# Editing a minibinder against an Okeania recombinase

The target is a tyrosine-type recombinase/integrase from unclassified Okeania.

Target sequence: MGNSTTKVERDYLYRNELESLFKAAKASNRGTRNYALLLVMYRHGLRRSEAVAMQWQDINFPGEEIYIKRAKGSVSGSAPLWKDELVALRNYQRESGDRSFGTVWQGWKNKPLTAKAIYKIIKELGKTIGLDIHPHQLRHSCGYHLINNGNELRLVQQLLGHKEINNTVRYTKLAAGALRALVN

Starting minibinder: DEELDKIARDFLRDLKEYQKNLKKLRAEVKATGSKASIEELERYREENIKRLFKKFREYMRLADKEQ

This is the structural model for those sequences.
Amino acid sequence: MGNSTTKVERDYLYRNELESLFKAAKASNRGTRNYALLLVMYRHGLRRSEAVAMQWQDINFPGEEIYIKRAKGSVSGSAPLWKDELVALRNYQRESGDRSFGTVWQGWKNKPLTAKAIYKIIKELGKTIGLDIHPHQLRHSCGYHLINNGNELRLVQQLLGHKEINNTVRYTKLAAGALRALVN
Amino acid sequence: DEELDKIARDFLRDLKEYQKNLKKLRAEVKATGSKASIEELERYREENIKRLFKKFREYMRLADKEQ
């Protein structure tokens, strides 16, 4: 049976396309992991290398925030976790042995996922919903929807990770409550 | 990098103005509830989203090329 996919010419995904993608992720083999992975990548605009580098100790479940290590040239910092992310991450953590240290995303034989593996996961999930999706579209979708909704400037600044822009946001613990209010 | 810095500054200046005006327009919608105020809000959003996203995208693409 041949596969038919439509290339998404936009650099971002519509809300209904994102919803379909997340539904496909939940329904996939390893659905608990795949859903949490794509959700976190979307909500924080993560590059694949940044997703690969996530560690359980960077996630503060009681404080409902995550420390995001950005790629070289970008400023790292804390961000609030959305309620759906908290649930998804806890479900994956429980399924993967209640680990509290080490790499979050693991594949076969509990080896860390690679950026290439994440690329393949995204491509395969898009295929199941008839779309040819590139990983960069998740990252750009984060930006598009934050901008379009008029979300707090600091969320967009944090997504950019630019040194000059983030100087005032670098110590975001004081602002974490404000950012959380925006996502709730 | 000077090019990235310029793009970032231009984008953030425009984004700040956009968010300021959105806040004002949303307050008018909340206060009046009129079709005119809702249409003005949506018109303003539509007029600005393509340009803002284009600048955001340009920054992200250039920043990613440095990887």

Every structure and outcome here is computed rather than measured, and rests on how a predictive model rates the interface.

## The binder's second helix and its neighbors

The first trial changes the binder's M to D at position 60, where methionine rests against target R139. Is this likely to make the binder stickier? Yes, it is predicted to be far stickier, and the variant becomes the incumbent, the design that further edits build on.

D60 forms salt bridges with target R47 and R139 and hydrogen bonds with target H136 and H140. Binder Y59 gains a hydrogen bond to target H162, while binder D64 loses its bridge to R139. A carboxylate probably suits this basic patch much better than a greasy side chain.

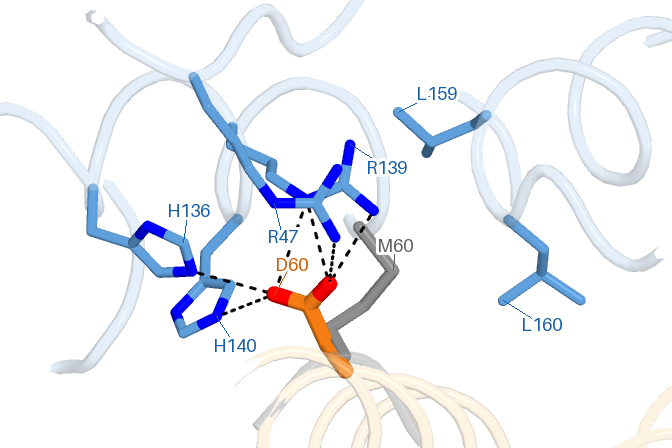
M to D at position 60, with the old side chain gray, the new one orange, and target residues including R47, H136, R139 and H140 blue. These views use one predicted model apiece and draw its polar contacts as dashes; only those that persist from model to model count as bonds in the text.

Next come R to K at position 9, which lies against target E164, and R to L at position 45, which grazes target N148. Is predicted binding lower or higher? Much lower, so the incumbent stays.

K9 makes a salt bridge with E164, and L45 still only grazes N148. Among other shifts, binder I49 leaves target I147 and binder Y59 loses its hydrogen bond. These indirect losses may matter, but neither edit can be singled out.

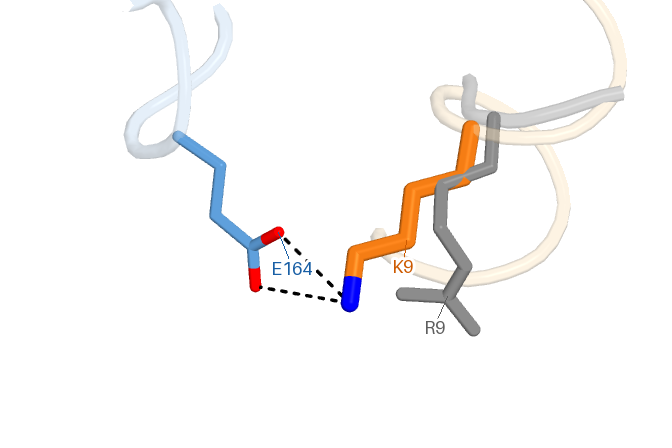
R to K at position 9, beside target E164.

Binder L52 touches target I147, and binder F56 nestles against target H140, G143, L159 and L160. Does a variant with L to R at position 52 and F to D at position 56 outperform the incumbent? No, it is predicted to bind far worse.

The model cannot place it reliably on the target. Putting charges against a largely nonpolar surface probably carries a steep cost, since they must shed water to sit there.

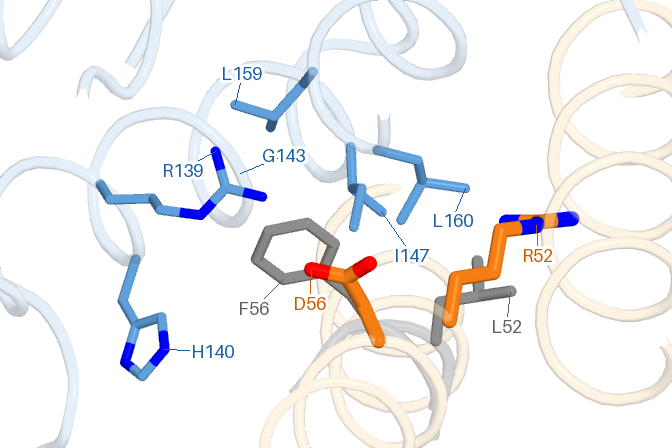
L to R at position 52 and F to D at position 56, overlaid on the earlier pose near target H140, I147, L159 and L160.

The next trial pairs I to F at position 49, which contacts target Y144, I147 and N148, with Y to V at position 59, which contacts target L160 and H162. True or false: variant and incumbent bind about equally? False; the variant's modelled binding is much worse.

Its position on the target is uncertain. Phenylalanine may crowd its site, and valine lacks tyrosine's reach and hydroxyl, so either could be responsible.

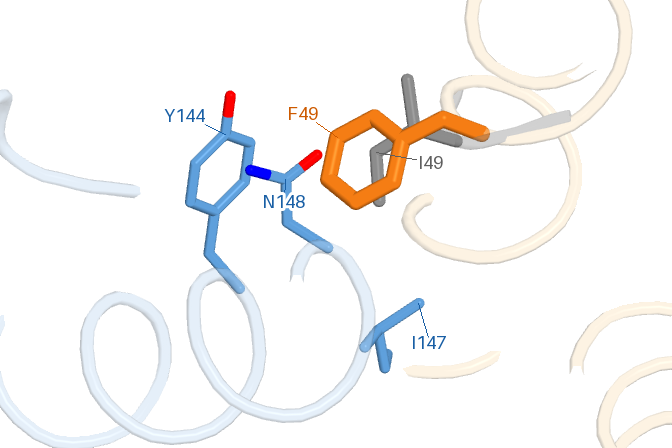
I to F at position 49, with target Y144, I147 and N148.

## The target's basic patch and H162 loop

Binder D64 has a salt bridge to target R47. Would D to N at position 64 count as affinity maturation? No, predicted affinity stays about flat, and the incumbent keeps its aspartate.

N64 hydrogen-bonds to R47 instead. A neutral polar group seems sufficient, perhaps because binder D60 already supplies a negative charge nearby.

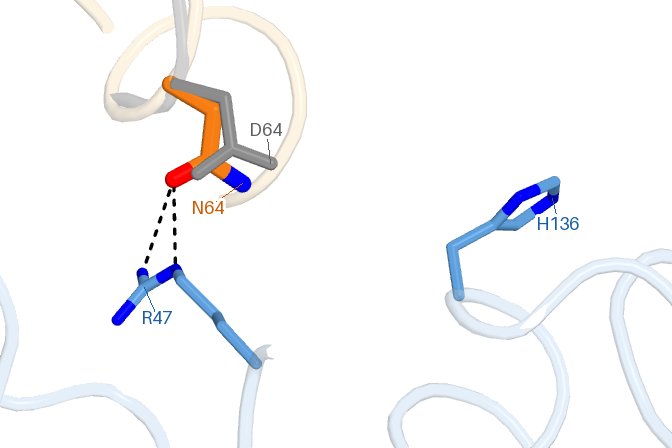
D to N at position 64, near target R47 and H136.

Now take L to F at position 4, which brushes target H162, and D to M at position 60, which bridges target R47 and R139. Might these leave the target more firmly bound? No, the prediction is far less firmly.

No dependable pose emerges. Undoing the first trial's edit is a plausible cause, although the starting design does dock with methionine, so F4 may contribute.

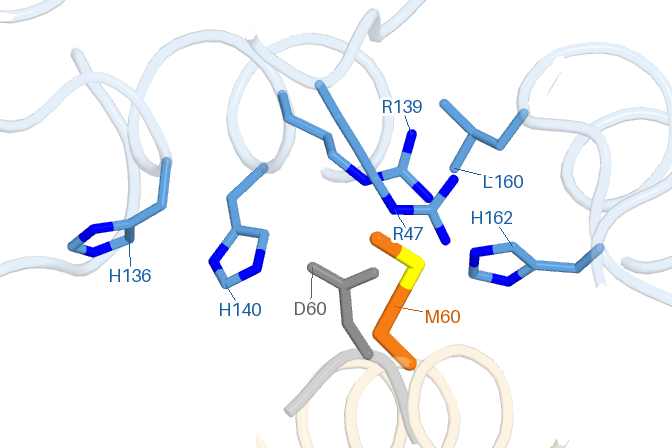
D to M at position 60, among target R47, H136, R139 and H140.

Binder D5 hydrogen-bonds to target H162, while binder R57 forms a salt bridge with target D11 and touches target H140. Are D to K at position 5 and R to W at position 57 likely to make a stickier binder? No, it is expected to be much less sticky.

The variant's contacts cannot be read with confidence. Tryptophan cannot keep the salt bridge, and the charge reversal may upset the bond to H162.

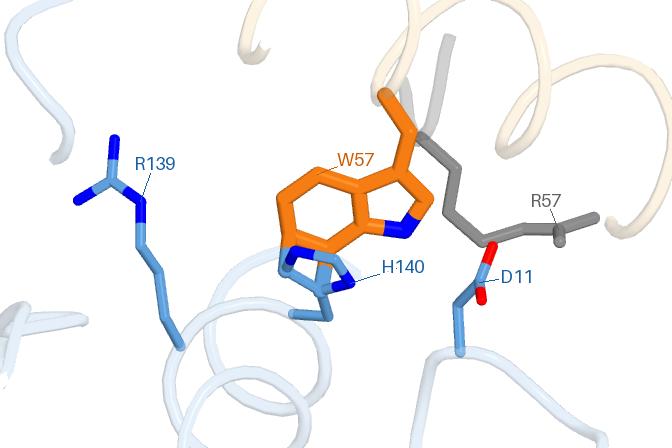
R to W at position 57, with target D11, R139 and H140.

A gentler pair follows: D to E at position 5, again the partner of target H162, and F to L at position 11, which sits on target I147, V156 and L160. Does computed binding rise or fall? It falls sharply.

The model settles on no convincing arrangement. Both edits preserve chemical class, which suggests that length or shape matters at one or both sites.

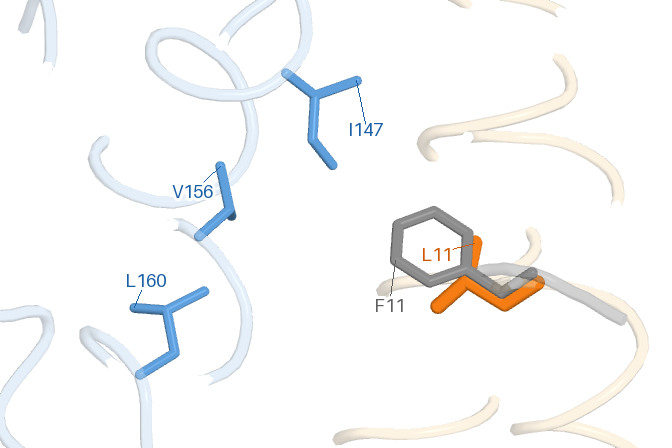
F to L at position 11, facing target I147, V156 and L160.

## The edges of the interface

This trial combines R to K at position 57, which contacts target D11 and H140, with A to H at position 63, which has no consistent target contact. Does the variant outperform the incumbent? Yes, it is predicted to bind better, and both edits carry forward.

K57 preserves the arginine's contacts, salt bridge included. H63 hydrogen-bonds to target R47 and S74 and to the backbone of target K72 and G73, while binder L15 and F56 lose some packing. The histidine's new bonds are a plausible explanation, but the trial does not separate the edits.

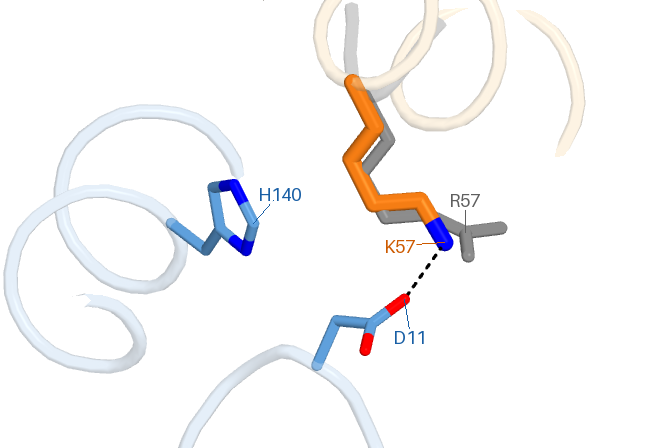
R to K at position 57, beside target D11 and H140.

Four edits arrive together: K to E at position 16, Q to I at position 19, E to A at position 58 and Q to N at position 67. K16 and E58 have no regular partners, Q19 touches target L153, and Q67 hydrogen-bonds to the backbone of target K72. True or false: binding stays about equal? False; predicted binding improves, and this variant becomes the incumbent.

E16 now meets L153, and I19 covers both L153 and target G150. A58 stays out of contact, N67 touches K72 without the hydrogen bond, and binder L15 regains target I147. Fuller packing around L153 may explain the gain, though the credit belongs to the set.

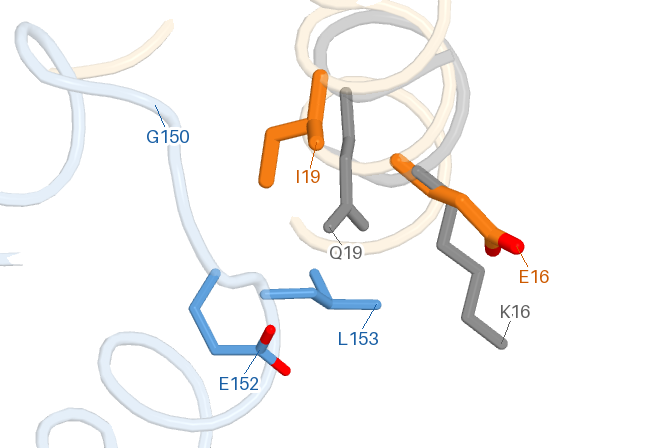
K to E at position 16 and Q to I at position 19, near target G150, E152 and L153.

## The hydrophobic core and its flanks

Binder L15 contacts target I147, L153 and V156, and binder L52 shares I147. Binder F53 lies against target D11, Y12, H140 and Y144, beside the salt bridge from binder K57. Would L to H at position 15, L to V at position 52, F to E at position 53 and K to R at position 57 mature affinity? No, predicted affinity erodes badly.

There is no trustworthy pose to inspect. Earlier incumbents accommodate R57, so suspicion falls on the lost hydrophobic packing and on placing glutamate near the target's acidic D11.

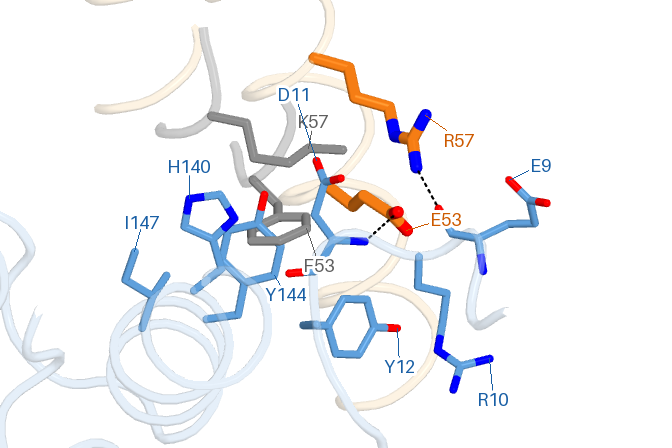
F to E at position 53 and K to R at position 57, with target D11, Y12, H140 and Y144.

Consider D to L at position 5, L to R at position 12, L to V at position 15 and D to T at position 60. The aspartates engage target H162 and the basic patch, L12 touches target Q157, L160 and I165, and L15 sits by target V156. Could this variant hold the target more firmly? No, its modelled grip is far weaker.

Its placement is unresolved. The edits remove polar anchors, put a charge in the core and shorten a packing residue, any of which could hurt.

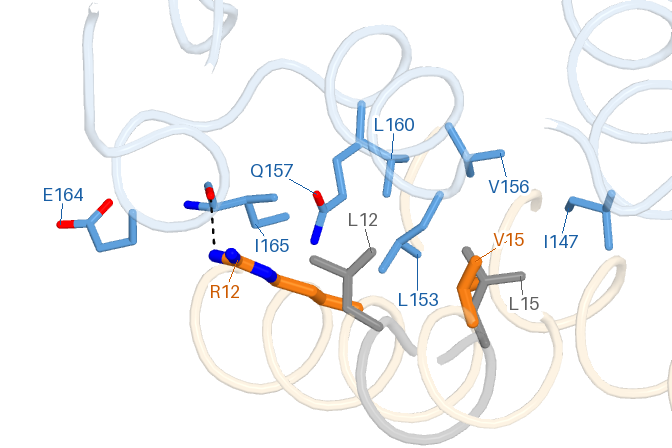
L to R at position 12 and L to V at position 15, near target L153, V156, Q157 and L160.

Binder R26 hydrogen-bonds to target N151 and the backbone of target N149, while binder Y59 leans on target L160 and bonds to H162. Are R to A at position 26 and Y to I at position 59 likely to add stickiness? No, the binder is predicted to be far less sticky.

A26 has no stable contact, I59 keeps only L160, and packing shifts along the binder's first helix. The missing hydrogen bonds probably matter, at either site or both.

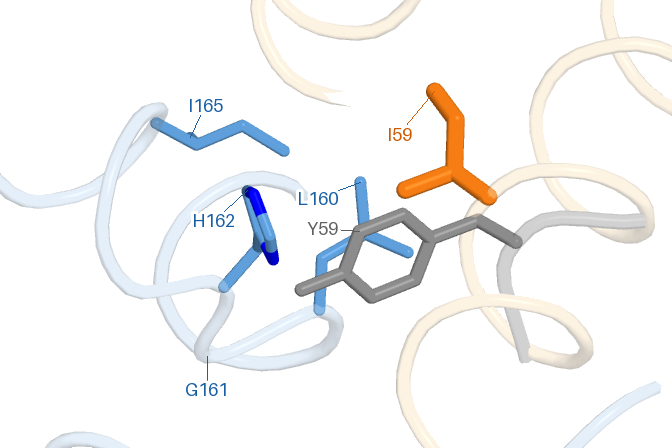
Y to I at position 59, with target L160, G161, H162 and I165.

Binder L4 only skims target H162. Is predicted binding lower or higher after L to K at position 4? Much lower.

K4 finds no lasting partner. Binder Y59 loses its hydrogen bond to H162, and binder H63 loses those to target R47 and G73. The effect may be indirect, since the leucine's own slight contact does not explain it.

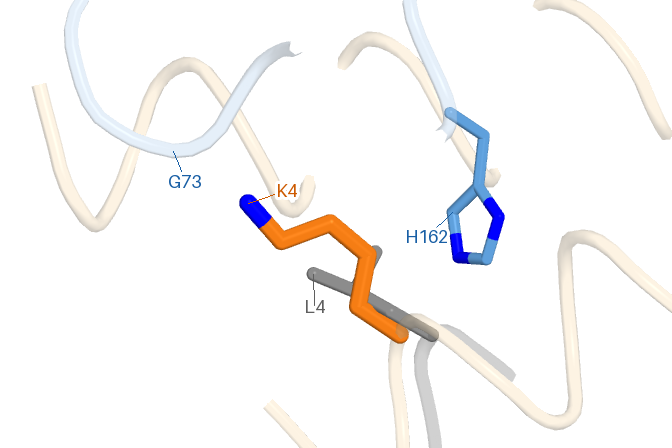
L to K at position 4, with target G73 and H162.

Binder I49 meets target Y144, I147 and N148, and binder F56 now covers target G143, I147, L159 and L160. Does I to V at position 49 with F to V at position 56 beat the incumbent? No, its computed binding falls far short.

V49 retains the isoleucine's partners, but V56 hardly reaches I147, and binder L12 and L15 lose some packing. Removing the ring probably leaves a hollow in the core.

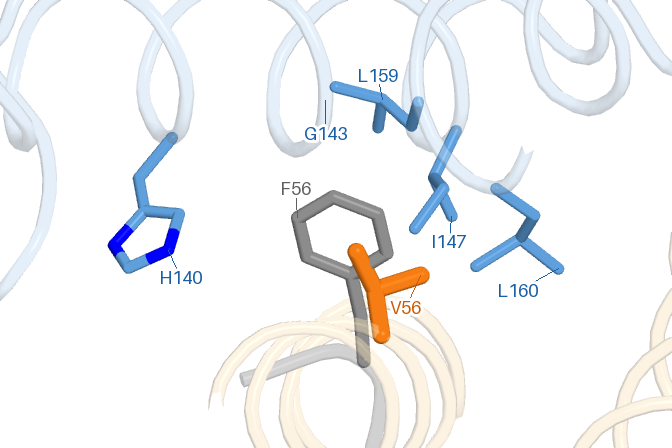
F to V at position 56, facing target G143, I147, L159 and L160.

I to V at position 49 returns, now with E to K at position 3, S to T at position 34 and R to A at position 61. E3 and S34 have no persistent target contacts, while R61 forms a salt bridge with target D11. True or false: variant and incumbent bind about equally? True, as predicted, so the incumbent stays.

V49 again keeps its partners, and K3, T34 and A61 stay clear of the target. Binder F56 loses target I147, and binder D60 loses its bond to target H140. The R61 bridge appears dispensable, and the tolerance of V49 points to position 56 as the likelier cause of the previous drop.

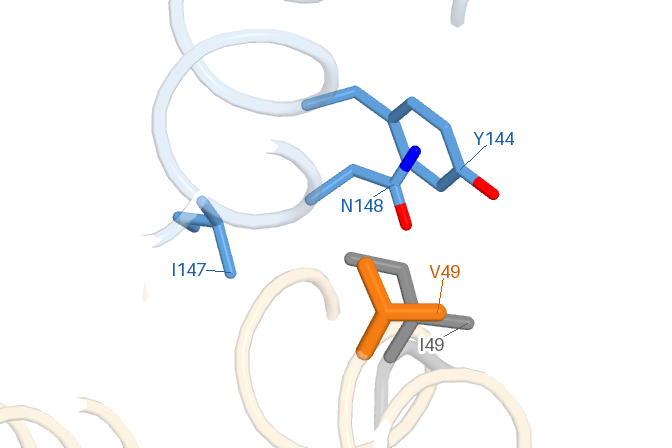
I to V at position 49, against target Y144, I147 and N148.

## The whole interface

The best design overall comes from the tenth trial. It carries E16, I19, K57, A58, D60, H63 and N67, and is predicted to bind far better than the starting binder.

Final sequence: DEELDKIARDFLRDLEEYIKNLKKLRAEVKATGSKASIEELERYREENIKRLFKKFKAYDRLHDKEN

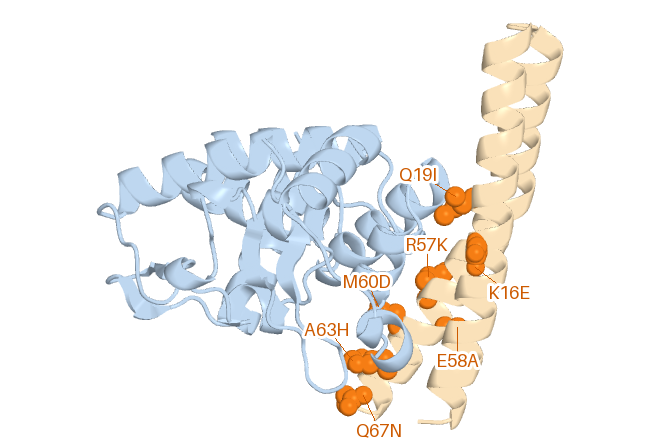
The final complex, with the target pale blue, the binder pale orange and side chains that differ from the start as orange spheres.

The predictions favor a hydrophobic core with polar anchors around it. Binder F11, L12, L15, I49, L52, F53 and F56 cover the target surface around Y144, I147, V156 and L160. These positions appear to want nonpolar side chains, with a large ring at 56 and some freedom to use valine at 49.

The clearest single preference is aspartate at binder position 60, facing target R47 and R139. Evidence from combined edits also favors the hydrogen bonds of binder D5, R26, Y59 and H63, a positive charge at 57 opposite target D11, and packing from 16 and 19 onto target L153. Binder position 64 accepts aspartate or asparagine.

The predictions disfavor charges in the core, smaller replacements for its aromatic rings, loss of the acid at 60, and lysine at 4, even though that position scarcely meets the target.